Client: The target is a 4'-phosphopantetheinyl transferase superfamily protein from Ralstonia.

Target sequence: MWLCHADESRDRLATRQACLSTDERNRLRDFVFDRDRQRHDTTRLVVRDILSNCLALPPEELRFVTAPYGRPHLVEQPPHPHGPITFNISHTIGLIAVAVRRGARIGIDVEPRDRAIDVARMSRFLSAVDLQTLAAVPPDQQRARFVDLWTLKESYVKARGLGLRLPLHRFGIDLPTPDTVTMRFDGGVDDPSPAWHLWQFHLASGHALALCTDRGPASAPALVVQEIDPLGARRGIDVTPVRQSPT

Starting minibinder: DDEEDFEYNKELIEEILEEAAEEEEKSGDEEEFEEFLEAFIDFFSFFYDDDFLRWFNRILRRILRRAR

Backbone model:
Amino acid sequence: MWLCHADESRDRLATRQACLSTDERNRLRDFVFDRDRQRHDTTRLVVRDILSNCLALPPEELRFVTAPYGRPHLVEQPPHPHGPITFNISHTIGLIAVAVRRGARIGIDVEPRDRAIDVARMSRFLSAVDLQTLAAVPPDQQRARFVDLWTLKESYVKARGLGLRLPLHRFGIDLPTPDTVTMRFDGGVDDPSPAWHLWQFHLASGHALALCTDRGPASAPALVVQEIDPLGARRGIDVTPVRQSPT
Amino acid sequence: DDEEDFEYNKELIEEILEEAAEEEEKSGDEEEFEEFLEAFIDFFSFFYDDDFLRWFNRILRRILRRAR
């Protein structure tokens, strides 16, 4: 897993544009599209750098295609005993997170844990199990708990690669102990290979991050975390999950 | 059913965005609406599905037109 701290200067520019007067509709439209374009370009560069090093190939030799529901993947990879590289990406305010694994499905999601969100509106996407997990904390902690739940759910959705065709309200996240997470399905989710391992991290940056991947036959997959600074320098970091799937 | 679940999620997204836009029209609190919209886009920006992105951009353009 790679954590790349993103430049926030573009977000400040968009905020200034939103403060302009009476032609606000056009400024908001420009903000939305420009932000999406900038994130796509930045993410592409970070992903190419990471995958170039993982494969020992020049960045220009990487070949990407788009799966049926929009998930990018690499093709034309050199053969490897543990299978082809798979990857997943999440980009939010101040952070790009990239998960990479061979021969397994993987999904990653990251959000600021203190994100200003309308929990009541967003809770309409949640299952009954999720709502119980949310209600288990006091109201002043529910925003942070919602972000924890959302990132866990999204990491699974992204690992499945089905987008919104996966019914968000038909599976839920249960936190039976402070350090464990389990998924519960109500029978409306078609998952032919349901053996998953989930992690959640609360990063020093203030982000909640969730990772979902195929469970190994005997244990959780080994996790290596690297941080990439804005100058491209890399360092290994130790990150302890706040919770994960039981062994 | 994948297509039934997709339509359900799209209808819910559209309903929530329309409700938030209606509240902005009544309150005039453009900053609160922009914060909500920014968070909402981030929470659903993980999809690279072309059909979803085209639909979502149409909804956003419609909502932003009405916010005038």

Consultant: All the structures and binding outcomes we discuss are computed predictions, not measurements.

Client: What does D5->H + A20->L do to the starting binder?

Consultant: D5 rests against target R165 and P167, while A20, also in helix 1, grazes target R121. The variant is predicted to bind more tightly and becomes the parent. H5 keeps both contacts, and the longer L20 settles against R121, which may explain the gain.

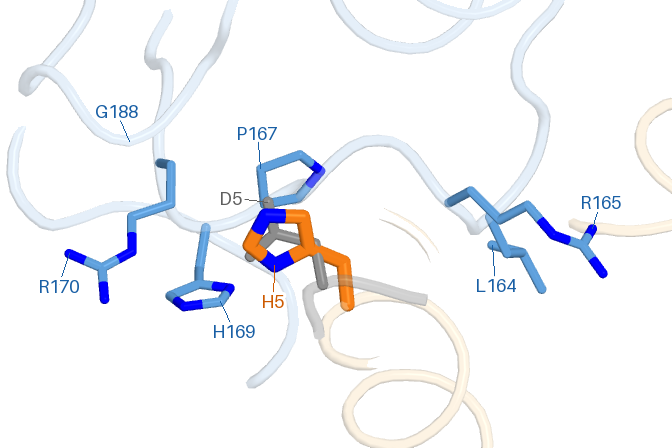
D5->H beside target R165 and P167, with the old side chain gray, the new one orange and target residues blue. Dashes in these pictures mark polar contacts in a single prediction; the text counts only contacts that most of the models share.

Client: And F6->M + F46->E + Y48->H?

Consultant: F6 touches target L164 and R165; in the binder's loop, F46 meets target K158 and Y48 brushes target Y69 and G70. The substitutions are predicted to strengthen binding and carry forward. M6 keeps its neighbours, E46 pairs with K158 and hydrogen-bonds to target S90 and H91, and H48 bonds backbone to backbone with G70. Polar loop contacts seem to suit this site.

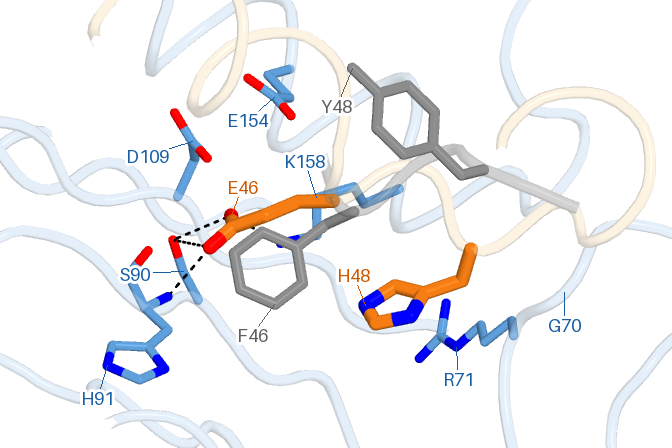
F46->E + Y48->H near target G70, S90, H91 and K158.

Client: What about E15->R + I41->V + E46->K?

Consultant: E15 skims target R124, I41 has no lasting contact, and E46 holds that polar network. The variant is predicted to bind much more weakly, so the parent stays. The binder shifts, with R15 reaching target F125 and H169 and K46 pairing with target E111. Losing the K158 salt bridge and approaching positive target R115 may be costly.

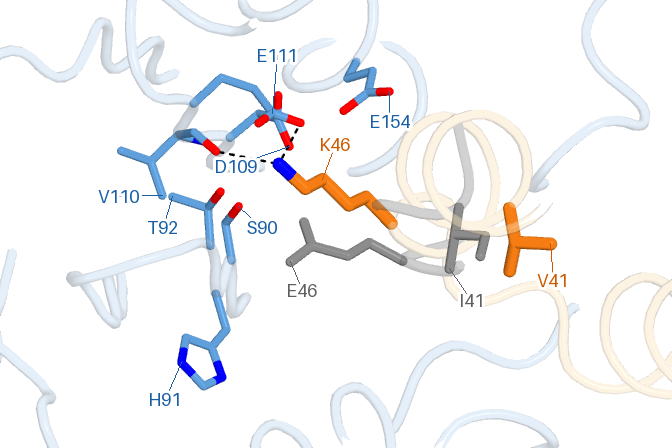
E46->K + I41->V with target S90, V110 and E111.

Client: How does D2->Q + N9->Q + D42->K fare?

Consultant: D2 touches target R165, and N9 bonds to target L164's backbone. In helix 2, D42 pairs with target R35, R39 and R115 but sits near acidic target E111. This set is predicted to be helpful and gives the new parent. Q9 adds bonds to the backbones of target L166 and L168, while K42 forms salt bridges with target D109 and E111. Either longer side chain could account for the improvement.

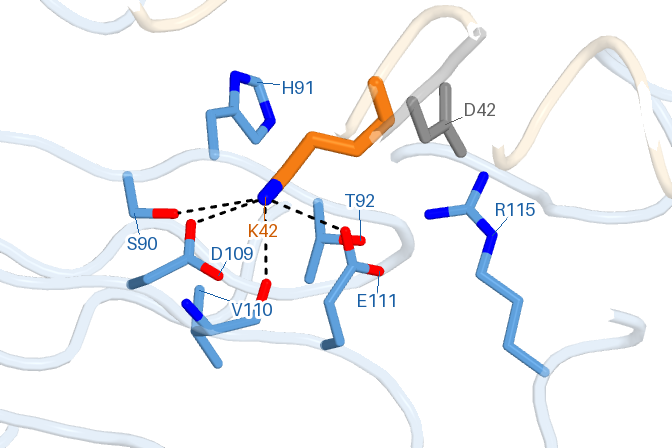
D42->K among target S90, D109, E111 and R115.

Client: Next, E23->D + E32->V + A39->L?

Consultant: E23 pairs with target R121, E32 has no stable partner, and A39 lies against target R115. By the model, this variant is far less likely to bind, and it is dropped. D23 keeps its bridge, V32 meets target D118, and L39 extends to target E111 and W150. The binder moves, perhaps because leucine needs more room.

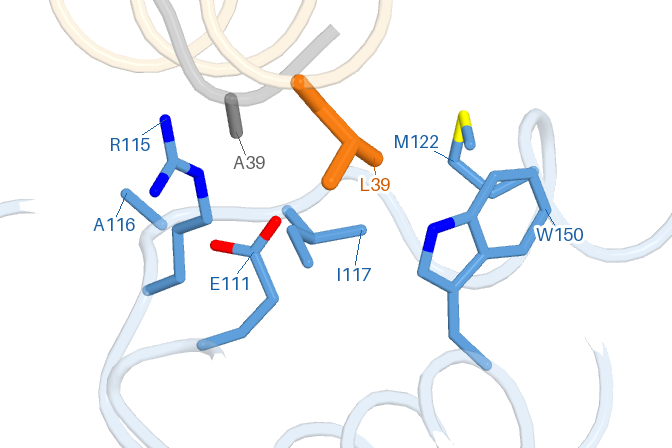
A39->L near target E111, R115 and W150.

Client: And E35->K + A39->H + F40->L?

Consultant: These helix 2 residues touch target A116, R115 and M122, respectively. The combination is predicted to weaken binding sharply, leaving the parent in place. K35 loses contact, H39 bonds to A116's backbone, and L40 still meets M122. Extra bulk at binder position 39 is again a suspect, as is the lost aromatic ring.

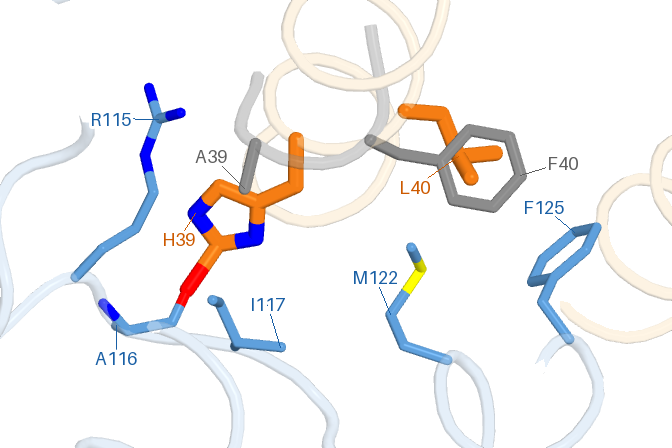
A39->H + F40->L beside target R115, A116 and M122.

Client: What happens with F40->D + D49->N?

Consultant: F40 sits on target M122, while D49 touches target Y69 and pairs with target R165. The pair is predicted to be very harmful and is discarded. In a shifted pose, D40 bridges to target R121, and N49 bonds to Y69's backbone but loses R165. Putting a charge against greasy methionine is probably unfavorable.

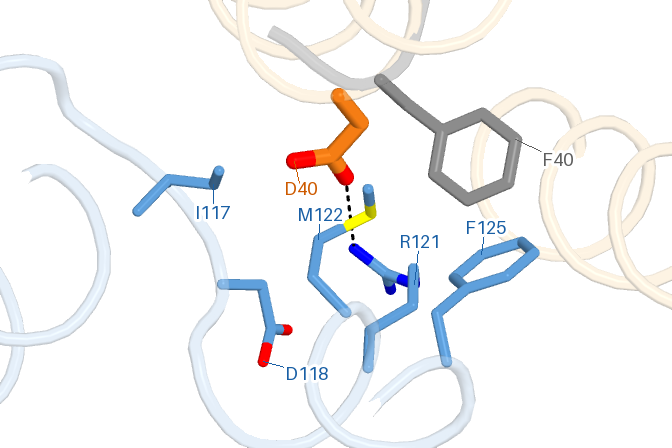
F40->D near target R121, M122 and F125.

Client: How about Y8->L + R65->L + R68->Q?

Consultant: Y8 contacts target H169, R65 bonds to target N26, and R68 just reaches target R25. The substitutions are predicted to be harmless but bring no gain, so the parent stands. None of the new residues holds a contact, suggesting that these interactions are dispensable.

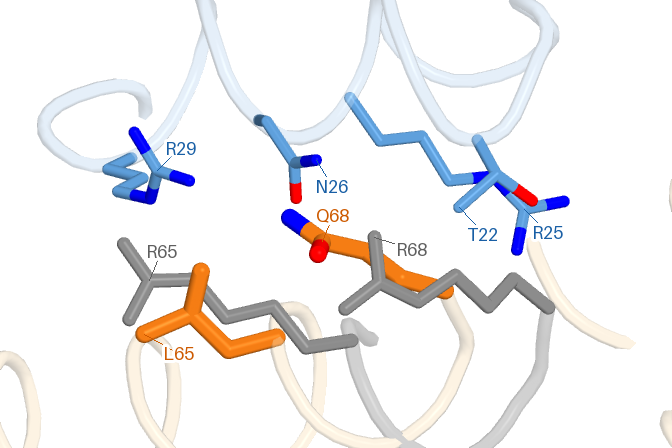
R65->L + R68->Q near target R25 and N26.

Client: And M6->V + F44->M + R61->E?

Consultant: M6 bonds backbone to backbone with target L164, F44 nestles among target M122, F125, W150 and L164, and R61 touches target R29. This variant is predicted to bind far more weakly and is set aside. E61 gains a bridge to R29, but V6 loses the backbone bond and M44 keeps only F125 and W150. Methionine may underfill that hydrophobic pocket.

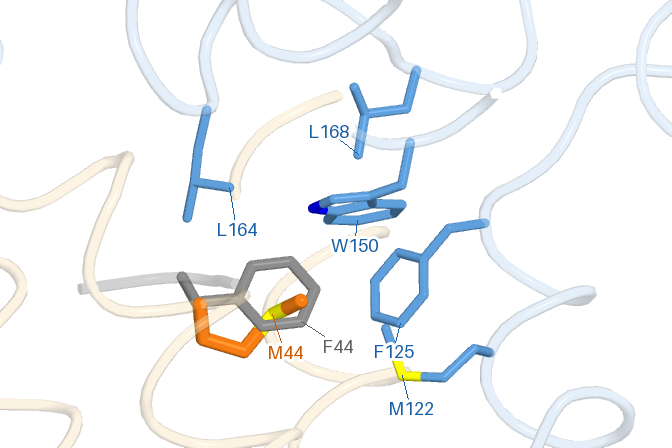
F44->M among target M122, F125, W150 and L164.

Client: What of E19->I + E46->A + F47->M?

Consultant: E19 pairs with target R121 and R124, E46 with target K158, and F47 lies across target E154, V157, G163 and L164. Together the substitutions are predicted to weaken binding greatly, so none is kept. The binder repositions, I19 and A46 cannot form salt bridges, and M47 meets target L164 and L168. Lost charge pairing and lost ring packing could both contribute.

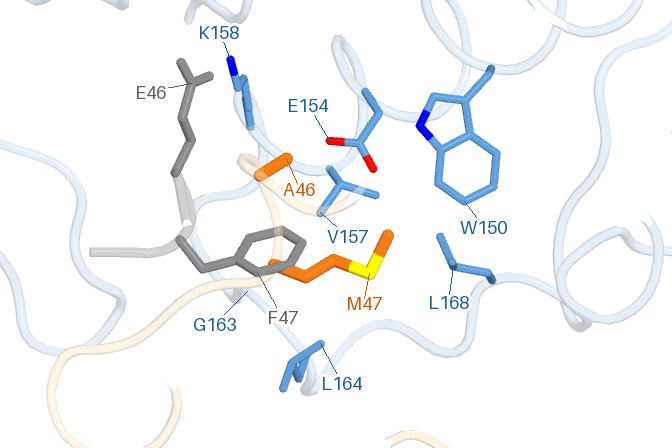
E46->A + F47->M near target V157, K158 and L164, with the old binder overlaid on the new pose.

Client: Then E38->A + F43->W?

Consultant: E38 pairs with target R35, and F43 fits among target E111, I117, M122, F146 and W150. The model makes this variant less likely to bind, so the parent remains. A38 gives up the bridge, while W43 hydrogen-bonds to E111 but loses F146. The larger ring may fit less well.

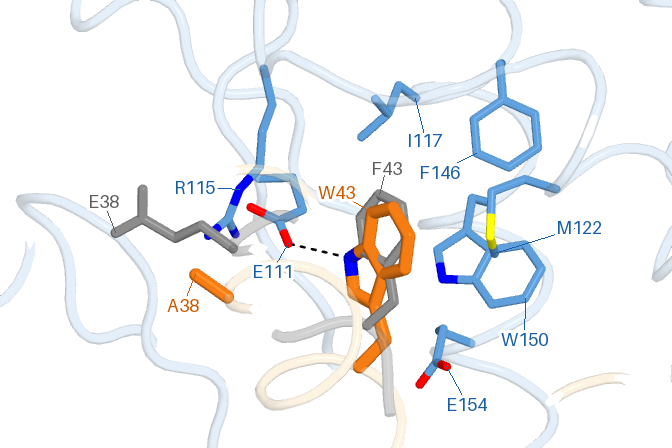
F43->W + E38->A with target E111, F146 and W150.

Client: And E19->Y + E35->K + F44->M?

Consultant: E19 bridges target R121 and R124, E35 touches target A116, and F44 fills its pocket. This set is predicted to be strongly harmful and goes no further. Y19 merely leans on R121, K35 hardly reaches A116, and M44 again loses target M122 and L164. The missing bridges and looser pocket are plausible causes.

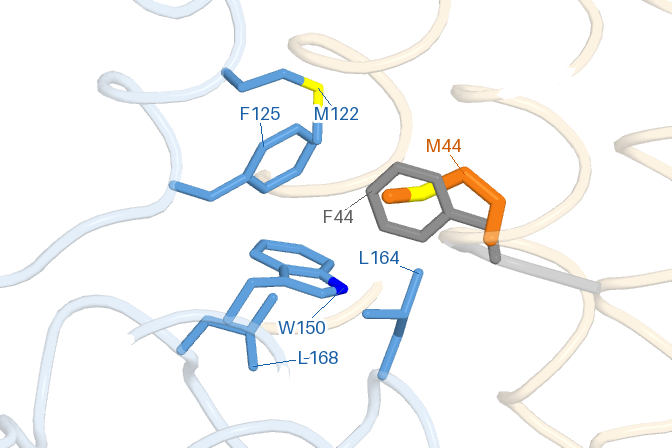
F44->M beside target M122, F125, W150 and L164.

Client: What does E30->S + L64->Y do?

Consultant: E30 has no persistent contact, and L64, in helix 3, grazes target R25. Predicted binding is essentially unchanged, and the parent is retained. S30 stays free, while Y64 rests on target R29, apparently too peripheral a contact to matter.

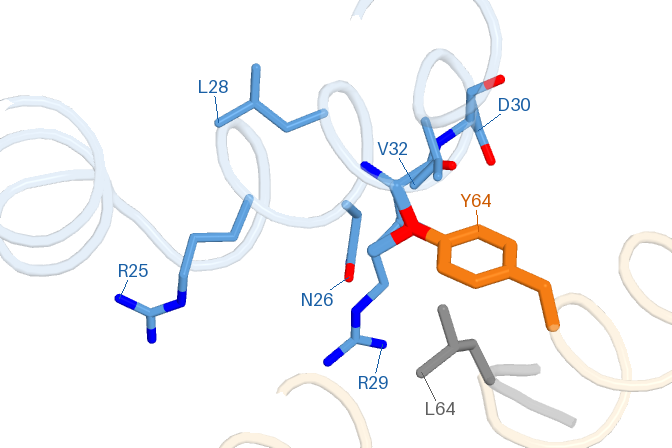
L64->Y near target R25 and R29.

Client: How about I16->Y + E34->R + E38->K?

Consultant: I16 touches target R121, R124 and F125, E34 skims target A14 and A18, and E38 pairs with target R35. The variant is predicted to bind about as tightly as the parent, which stays. Y16 adds target M122, R34 remains marginal, and K38 trades its bridge for contact with target Q17. That bridge seems inessential, though gains and losses could cancel.

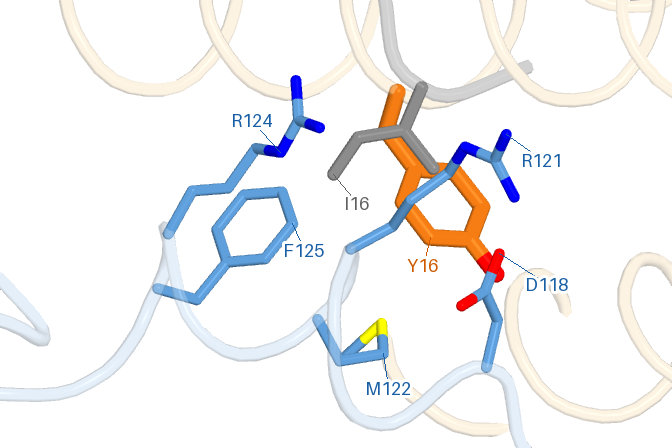
I16->Y among target R121, M122, R124 and F125.

Client: And E31->R + I41->N?

Consultant: E31 lacks a regular partner, and I41 brushes target V32 and R35. The pair is predicted to be harmless, without displacing the parent. N41 touches target F33 and hydrogen-bonds to target D36, perhaps only replacing bonds to water.

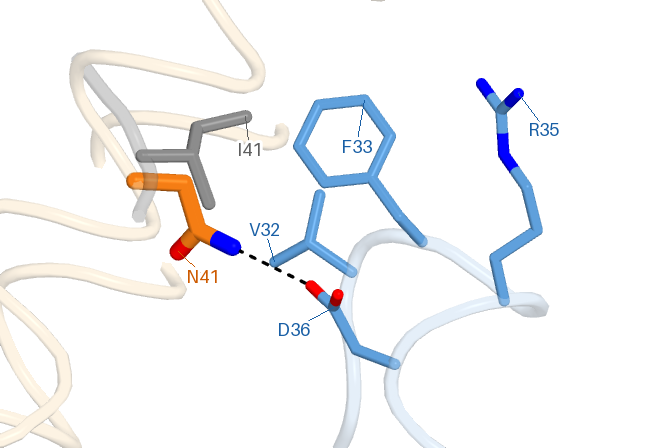
I41->N beside target F33 and D36.

Client: What about E19->D + F36->D + I41->T?

Consultant: E19 bridges target R121 and R124, F36 covers target A116, I117 and D118, and I41 makes only glancing contact. By the model, the variant is much less likely to bind and is rejected. The binder's shorter D19 loses both bridges, its D36 loses contact, and its T41 grazes target F33. The first two changes probably matter most.

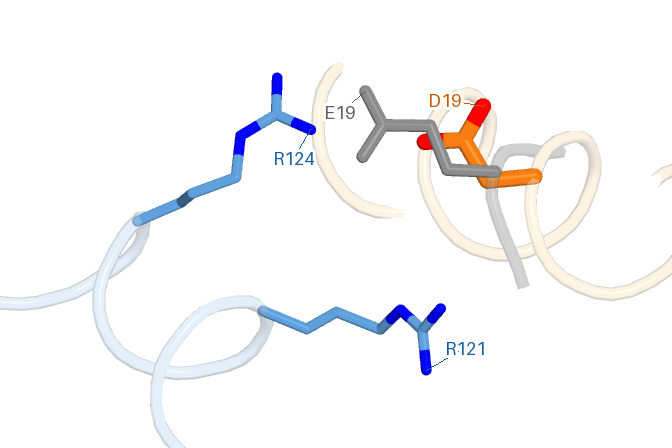
E19->D near target R121 and R124.

Client: Which design is best overall?

Consultant: It carries D2->Q + D5->H + F6->M + N9->Q + A20->L + D42->K + F46->E + Y48->H and is predicted to bind far more tightly than the start, with a confidently modelled interface.

Final sequence: DQEEHMEYQKELIEEILEELAEEEEKSGDEEEFEEFLEAFIKFFSEFHDDDFLRWFNRILRRILRRAR

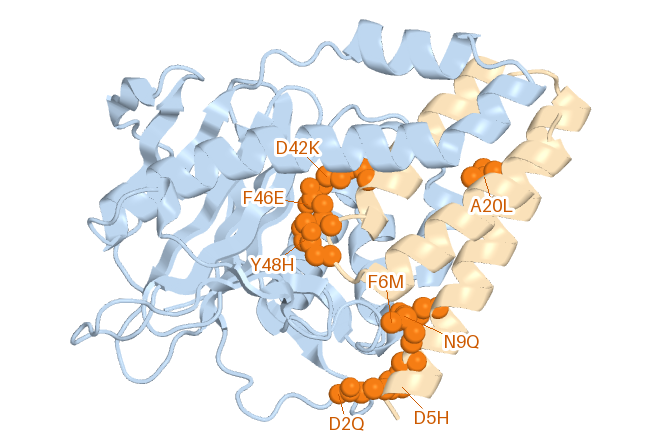
The final complex, with the target pale blue, the binder pale orange and side chains that differ from the start as orange spheres.

Client: So what does this target want from a binder?

Consultant: Substitutions always come in groups here, so individual roles are inferred. The predictions favor phenylalanines at binder positions 36, 40, 43, 44 and 47, covering the hydrophobic surface around target I117, M122, F125, W150 and L164, with a small alanine at binder position 39.

Around that core, they favor polar side chains with the right charge and reach: binder K42 for target D109 and E111, binder E46 for target K158 and S90, binder E19 for target R121 and R124, and binder Q9 for the backbone around target L166. Binder L20, M6 and H48 also belong to helpful sets.

They argue against bulk at binder position 39, swapping the core rings for smaller, larger or charged groups, and replacing E19 or E46. Binder positions 8, 30, 31, 34, 64, 65 and 68 appear more tolerant, although the changes seen there offer no predicted gain.